# Side-chain replacements in a minibinder against YjgA

The target was the ribosome biogenesis factor YjgA from Gammaproteobacteria.

Target sequence: MNDPYDLDQNPSEQANQSANTDDVRSKTQIKNELKEITEFGVELASMGLSIIKKLPLDEEIVEAFEEIDTVKGNEAKKRHFKRIGKLLRERELDDVRIALERIKLGKPLSTSAEPSLRDLWFDKLINQNENPEAFISAFPNSDRQKLRQLIRNAKKDPSKHAGKLKQYISSVQ

Starting binder sequence: SFFLSEEEVKDFKSYLDNFFDYFKDEIKKDDFDINDLRGFFRFLEYLEEEASKKDADDNFKELYKFAKSQFRLMIRLFLDDD

Structure prediction before any mutation:
């Protein structure tokens, strides 16, 4: 087995075949591929470091993901994700996607389906002006006065008080 | 409670549209919090799990497809200059 023979054959022939088939569109195709890979990098970051550390990624890429929360400013974050995209492009993404599928299949069924349904109740109460009595009937442990106060505050200043109402909705199950 | 009426699906879609509008405003600020994407991903995981059940309501499957498309749009908007 000749390692130089394999290296010369694989990298050169792939590059030549790419350039030979789509001159003008290959530059556009390369830009789109890097954009899609960068988007995949953002998706991976959204999953969290515990998942990223289970993937077949080397330490350089894992460190790049760890640094995201320390990067300040949106433009700097975008540049950092573009760097992650370039690092990912140098790797076999099929192996990463297979590992992600295995993690999903091995994940136990969630017992907390209700956090998302509580966001539905938040919308009903705040954006649709649903009568709070419907909520109290569904969740008898709720305090009527506290619920009405939280709804009033969230309607008055949502940026300040919406989280408090969501937390209360979660707590009364 | 695994079943959503057509009105409940509409409520969920309205909630997701409102969150998407909130997200569009947040990415214009100087220091976007990546934890908003992480929170939305947790919601997607819930919807995916419910939609993959054998007895999954078609309304859950529709909601998952809608939320997944919104998540991908959020990522694209974050990465785009415009």
């Amino acid at each position: 087995m000749n390692d130089p023979y394999d290296l010369d054959q694989n990298p050169s022939e792939q590059a030549n075949q790419s350039a030979n088939t789509d001159d003008v569109r290959s530059k556009t195709q390369i830009k789109n591929e890097l954009k899609e890979i960068t988007e995949f990098g953002v998706e991976l970051a959204s999953m969290g470091l515990s998942i990223i550390k289970k993937l077949p990624l080397d330490e350089e890429i894992v460190e790049a993901f760890e640094e995201i929360d320390t990067v300040k400013g949106n433009e700097a974050k975008k540049r950092h994700f573009k760097r992650i995209g370039k690092l990912l492009r140098e790797r076999e993404l099929d192996d990463v996607r297979i590992a992600l599928e295995r993690i999903k299949l091995g994940k136990p069924l969630s017992t907390s389906a209700e956090p998302s349904l509580r966001d539905l109740w938040f919308d009903k109460l705040i954006n649709q002006n649903e009568n709070p009595e419907a909520f109290i009937s569904a969740f008898p442990n709720s305090d009527r006065q506290k619920l009405r106060q939280l709804i009033r505050n969230a309607k008055k200043d949502p940026s300040k008080h919406a989280g408090k109402l969501k937390q209360y909705i979660s707590s009364v199950q | 409670s695994f079943f959503l009426s057509e009105e409940e699906v509409k409520d969920f879609k309205s909630y997701l549209d409102n969150f998407f509008d909130y997200f569009k405003d947040e990415i214009k600020k100087d220091d976007f919090d990546i934890n908003d994407l992480r929170g939305f991903f947790r919601f997607l995981e819930y919807l995916e799990e419910e939609a993959s059940k054998k007895d999954a309501d078609d309304n859950f499957k529709e909601l998952y497809k809608f939320a997944k498309s919104q998540f991908r749009l959020m990522i694209r908007l974050f990465l785009d200059d415009d």

All structures and outcomes below were computed, and none has been tested experimentally.

## 1. N18D

In mutant N18D, predicted target binding was preserved. Position 18, in the binder's first helix, had no lasting contact with the target as either asparagine or aspartate, which probably explains why the added negative charge was tolerated. The binder moved and its E49 left target L109, without evident cost. The starting design remained the current lead.

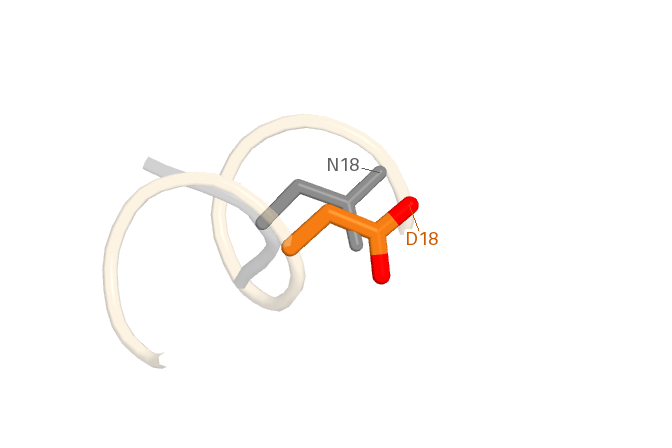
N18D, with the old binder overlaid on the new pose, the old side chain gray and the new one orange; target residues, blue in these close-ups, are too distant to appear. These views use one predicted model apiece and draw its polar contacts as dashes; some don't hold up in repeat predictions, and the text doesn't count them.

## 2. I75K

For the I75K variant, binding was expected to be far weaker than the current lead's. I75, in the binder's third helix, had rested against target E39, V42 and E43, and with lysine the binder could not be placed reliably. Although the glutamates might seem to invite a positive charge, the site probably called for a compact hydrophobic group against V42 and the glutamates' aliphatic stems. The replacement was dropped.

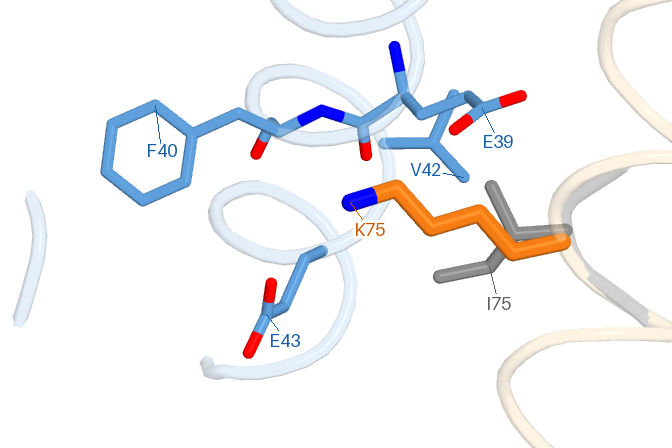
I75K overlaid on the earlier design's pose, with target E39, F40, V42 and E43.

## 3. F32L

Next to the current lead, the F32L variant was predicted to bind far better. In the loop between the binder's first and second helices, F32 had engaged target N74 and K77 only through backbone hydrogen bonds. Leucine kept those bonds and also nestled against N74 and K78, suggesting that a smaller, more flexible side chain fitted where the ring did not. As the binder repositioned, its E49 left target L109 and its F78 left target K78. This mutant became the current lead.

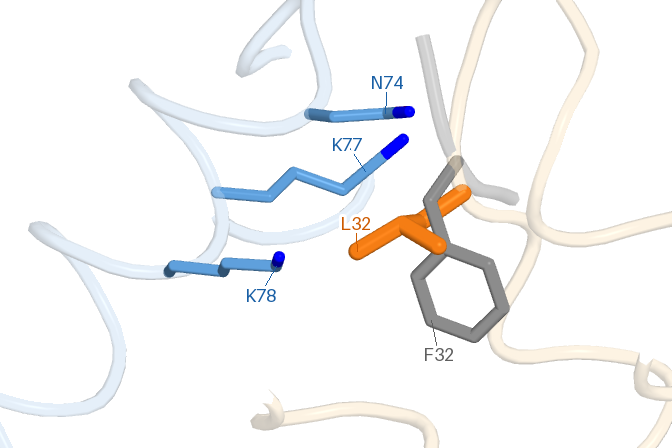
F32L with target N74, K77 and K78.

## 4. I75G

The prediction for I75G was a large loss in affinity. Glycine removed the side chain that had covered target E39, V42 and E43, and no dependable binding arrangement emerged. It probably left a gap at the interface and may also have loosened the third helix. Together with I75K, this suggested a need for hydrophobic bulk here, and I75 was retained.

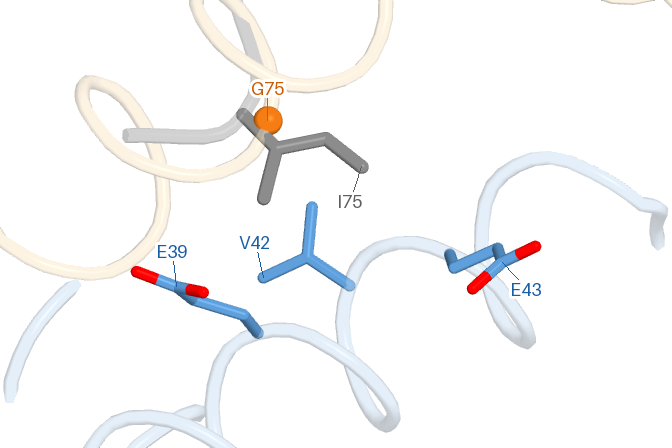
I75G overlaid on the earlier design's pose, with target E39, V42 and E43.

## 5. G39F/E45R

Once G39F/E45R was introduced, the modelled interaction stayed about as strong as the current lead's. Neither position, both in the binder's second helix, had a persistent target contact in that lead. F39 now grazed target S116, and R45 lay against target L109. In the altered pose, binder F2, I34 and F43 also met target F139, K77 and L120, respectively. These extra contacts brought no clear benefit, and the pair was not kept.

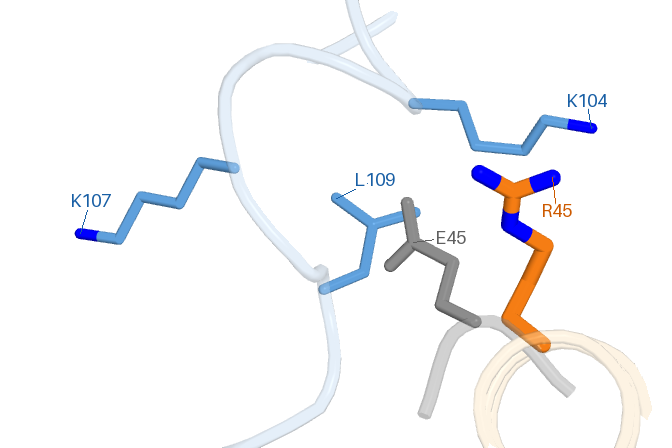
E45R with target K104, K107 and L109.

## 6. F19I

In mutant F19I, predicted target binding was greatly diminished, although neither side chain at this first-helix position held a stable target contact. The binder moved: its D31 lost a hydrogen bond to the backbone of target G73 and a salt bridge with K77, and its F78 left V42. Binder D30 and F78 made new contacts with target N74. The phenylalanine may have supported the binder's fold and so positioned the interface indirectly. F19 was retained.

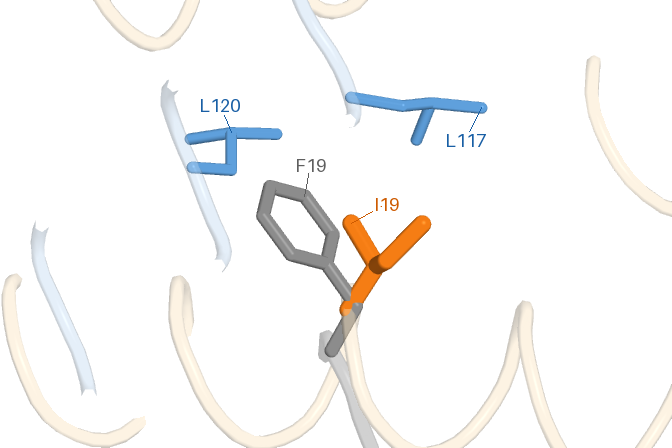
F19I, with the old binder overlaid on the new pose, and target L117 and L120.

## 7. D30I/L37M

For the D30I/L37M variant, binding was expected to be much weaker than the current lead's. Binder loop residue D30 had brushed target N74, and isoleucine lost that contact. In the second helix, M37 only skimmed target V42 and S46, as L37 had. Binder D31 and L32 lost their bonds to target K77, and the salt bridge from binder E48 to target K104 broke. A hydrophobic residue may have distorted the polar loop, but the two replacements could not be separated. Both were discarded.

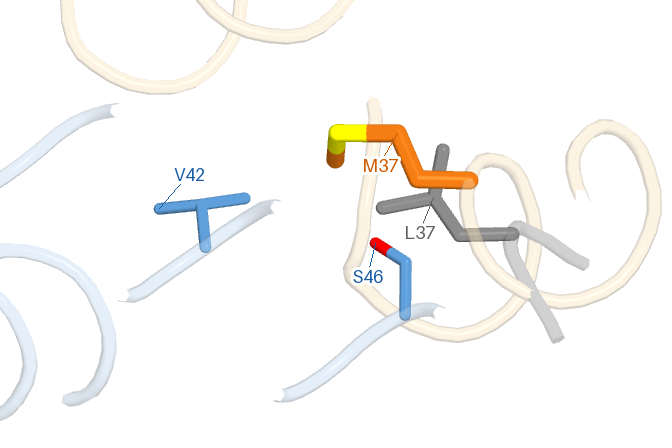
L37M with target V42 and S46.

## 8. F71I

Next to the current lead, the F71I variant was predicted to bind far worse. F71, one turn from I75 in the binder's third helix, had lain against target S46. With isoleucine, the complex could not be modelled with confidence. Hydrophobicity alone was apparently insufficient, and the ring's reach and flat face may have been needed to meet the target or brace the binder's helices. F71 was retained.

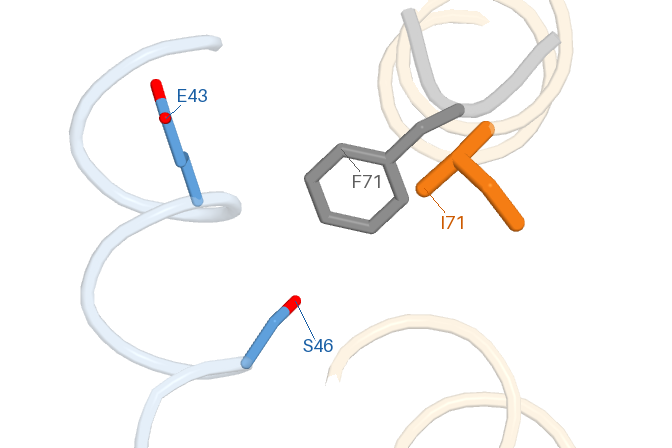
F71I overlaid on the earlier design's pose, with target E43 and S46.

## 9. F2L/I75H

The prediction for F2L/I75H was a steep drop in affinity. F2, in the binder's N-terminal loop, had made no consistent target contact, whereas I75 had sat on target E39, V42 and E43. The mutant's position on the target was uncertain. Given the lysine and glycine results, the polar histidine ring was the likelier cause, although F2L was not tested alone. Neither replacement was kept.

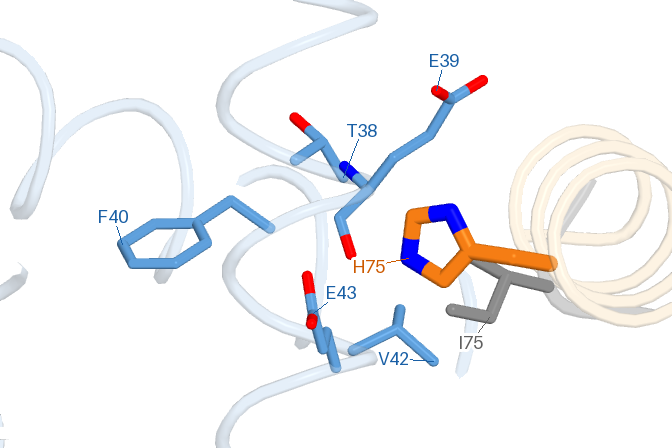
I75H overlaid on the earlier design's pose, with target T38, E39, F40, V42 and E43.

## 10. E8D

Once E8D was made, the modelled interaction was about as strong as before. The replacement shortened a side chain in the binder's first helix while keeping its charge, and neither form engaged the target steadily. With a change in pose, binder F78 traded its contact with target V42 for one with K78. The F32L design remained the current lead.

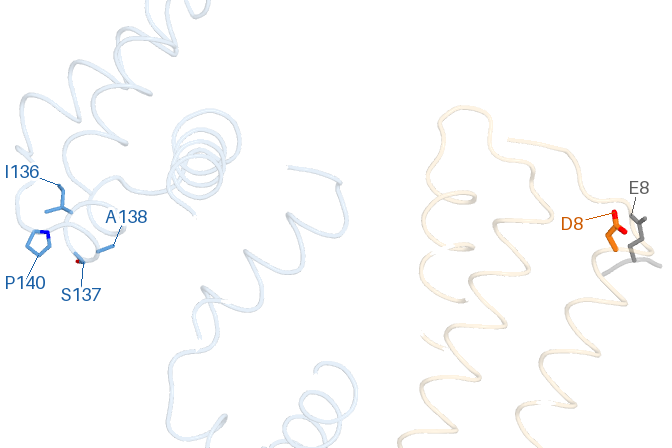
E8D with target I136, S137, A138 and P140.

## 11. F43I/D81S

In mutant F43I/D81S, predicted target binding was enhanced. Position 43, in the binder's second helix, had no sustained target contact before or after. In the C-terminal loop, D81 had formed a salt bridge with target K82, whereas S81 hydrogen-bonded to target K78 through both backbone and side chain. Binder F78 also settled against K78. A small hydroxyl may have let the tail sit closer, but an indirect contribution from F43I could not be excluded. Both replacements joined F32L in the new current lead.

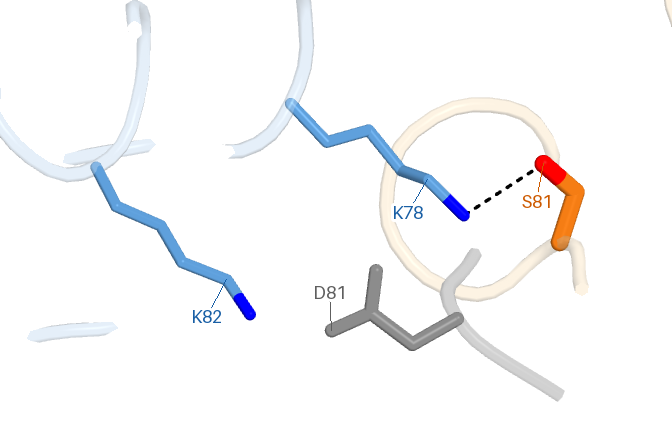
D81S with target K78 and K82.

## 12. E49I

For the E49I variant, binding was expected to be on par with the current lead's. E49, in the binder's second helix, had touched target L109 and S110 in the starting design but had no regular partner in this lead. The binder shifted, yet the hydrophobic isoleucine found no partner either. The replacement was not carried forward.

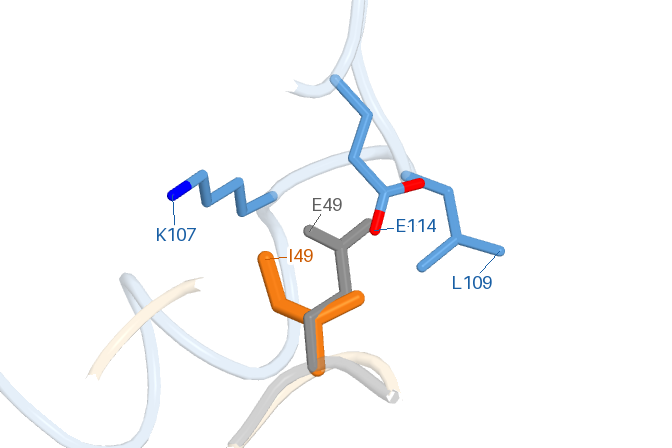
E49I, with the old binder overlaid on the new pose, and target K107, L109 and E114.

## 13. L32F/F41Y

Next to the current lead, the L32F/F41Y variant was predicted to bind much worse. Binder L32 had made backbone hydrogen bonds to target N74 and K77, but the restored phenylalanine only grazed N74, and neighbouring D31 lost its hold on target K72 and G73. In the second helix, F41 had rested on target S46 and M47, whereas the more polar Y41 met E43 and S46. The earlier F32L result suggested that the reversion contributed, leaving the tyrosine's share unknown. Both replacements were dropped.

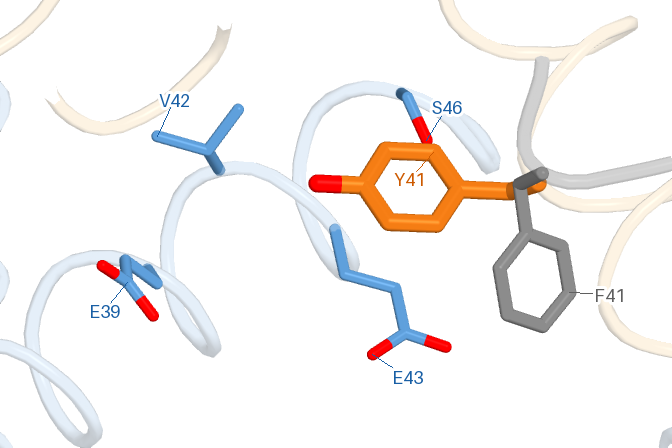
F41Y, with the old binder overlaid on the new pose, and target E39, V42, E43 and S46.

## 14. R38Q

The prediction for R38Q was a loss in affinity. R38, in the binder's second helix, had hydrogen-bonded to the backbone of target A45, leaned on S46 and formed a salt bridge with D69. Neutral glutamine kept the A45 and S46 contacts but not the salt bridge, which pointed to a role for arginine's charge and reach. Binder D31 also left target K72, while D30 gained a hydrogen bond to the N74 backbone. R38 was retained.

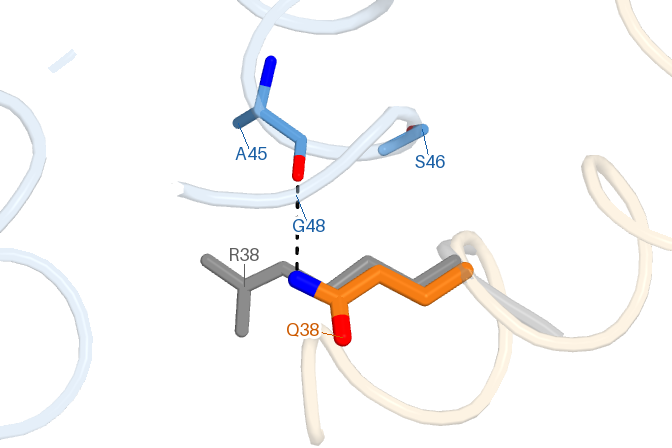
R38Q, with the old binder overlaid on the new pose, and target A45, S46 and G48.

## 15. E48Y

Once E48Y was made, the modelled interaction was severely undermined. E48, in the binder's second helix, had lain along target K104 and formed a salt bridge with it, whereas tyrosine found no lasting partner. The binder moved, its D31 released target K72 and G73, and its D30 exchanged one hydrogen bond to N74 for another. The charge pair probably anchored one end of the interface and helped keep the loop in register. E48 was retained.

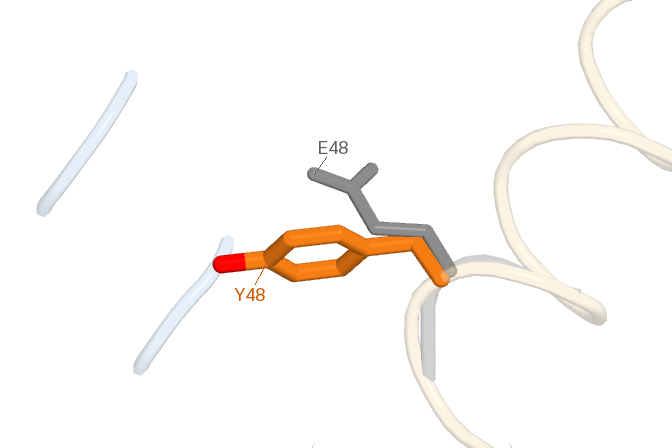
E48Y, with the old binder overlaid on the new pose; no target residue is near enough to be drawn.

## 16. G39F/E45R

In mutant G39F/E45R, now built on the lead containing F43I/D81S, predicted target binding was diminished. Both second-helix positions had again lacked steady contacts. F39 now reached target L120 and K124, and binder D36 paired with K124. However, binder R45 sat near target K107 and binder R76 near target K35, bringing positive charges together. Binder D31 lost K72 and G73, and D30 lost its backbone hydrogen bond to N74 while staying in contact. Repulsion and loop displacement may have outweighed the gains, so the pair's earlier neutrality seemed to depend on its background. It was not kept.

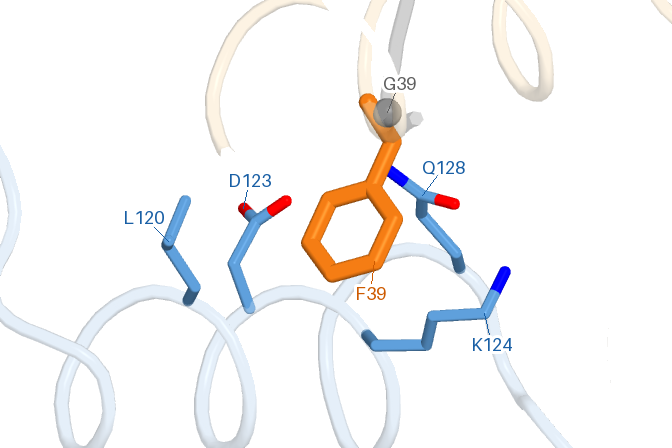
G39F, with the old binder overlaid on the new pose, and target L120, D123, K124 and Q128.

## Final design and target preferences

The best design was F32L/F43I/D81S. It was predicted to bind far better than the starting design, with a confidently modelled interface.

Final binder sequence: SFFLSEEEVKDFKSYLDNFFDYFKDEIKKDDLDINDLRGFFRILEYLEEEASKKDADDNFKELYKFAKSQFRLMIRLFLDSD

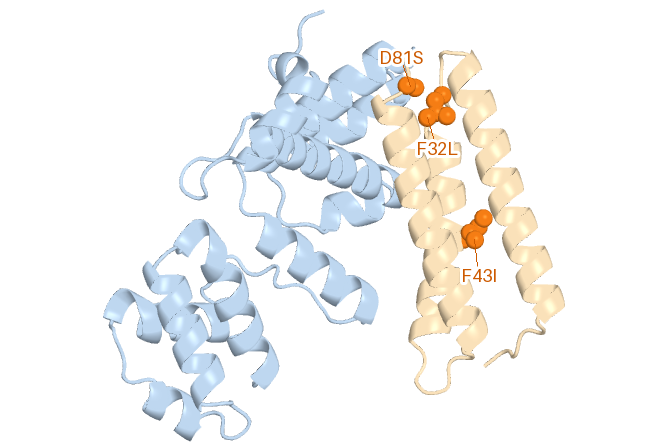
The final complex, with the target pale blue, the binder pale orange and side chains that differ from the start as orange spheres.

The predictions favored a hydrophobic face against the target helix spanning T38 to M47, supplied by binder F41, F71, I75 and L79, with I34 and F78 covering target K77 and F81. Isoleucine was preferred at position 75 and phenylalanine at 71. Around target K72 to K78, they favored a closely fitted binder loop, with backbone hydrogen bonds to N74, an acidic D31 facing K77, and leucine rather than phenylalanine at 32. Serine at 81, bonded to target K78, was favored in combination with F43I.

Complementary charges flanked this face. Replacements supported binder R38 opposite target D69 and binder E48 opposite K104, while the pairing of binder R76 and D80 with target E39 and K35 went untested. The predictions argued against charged, polar or absent side chains at 75, against breaking the tested salt bridges at 38 and 48, and against replacing F19 with isoleucine despite its lack of target contact. They gave no reward for extra peripheral contacts, particularly when these came with like charges in proximity and a displaced loop.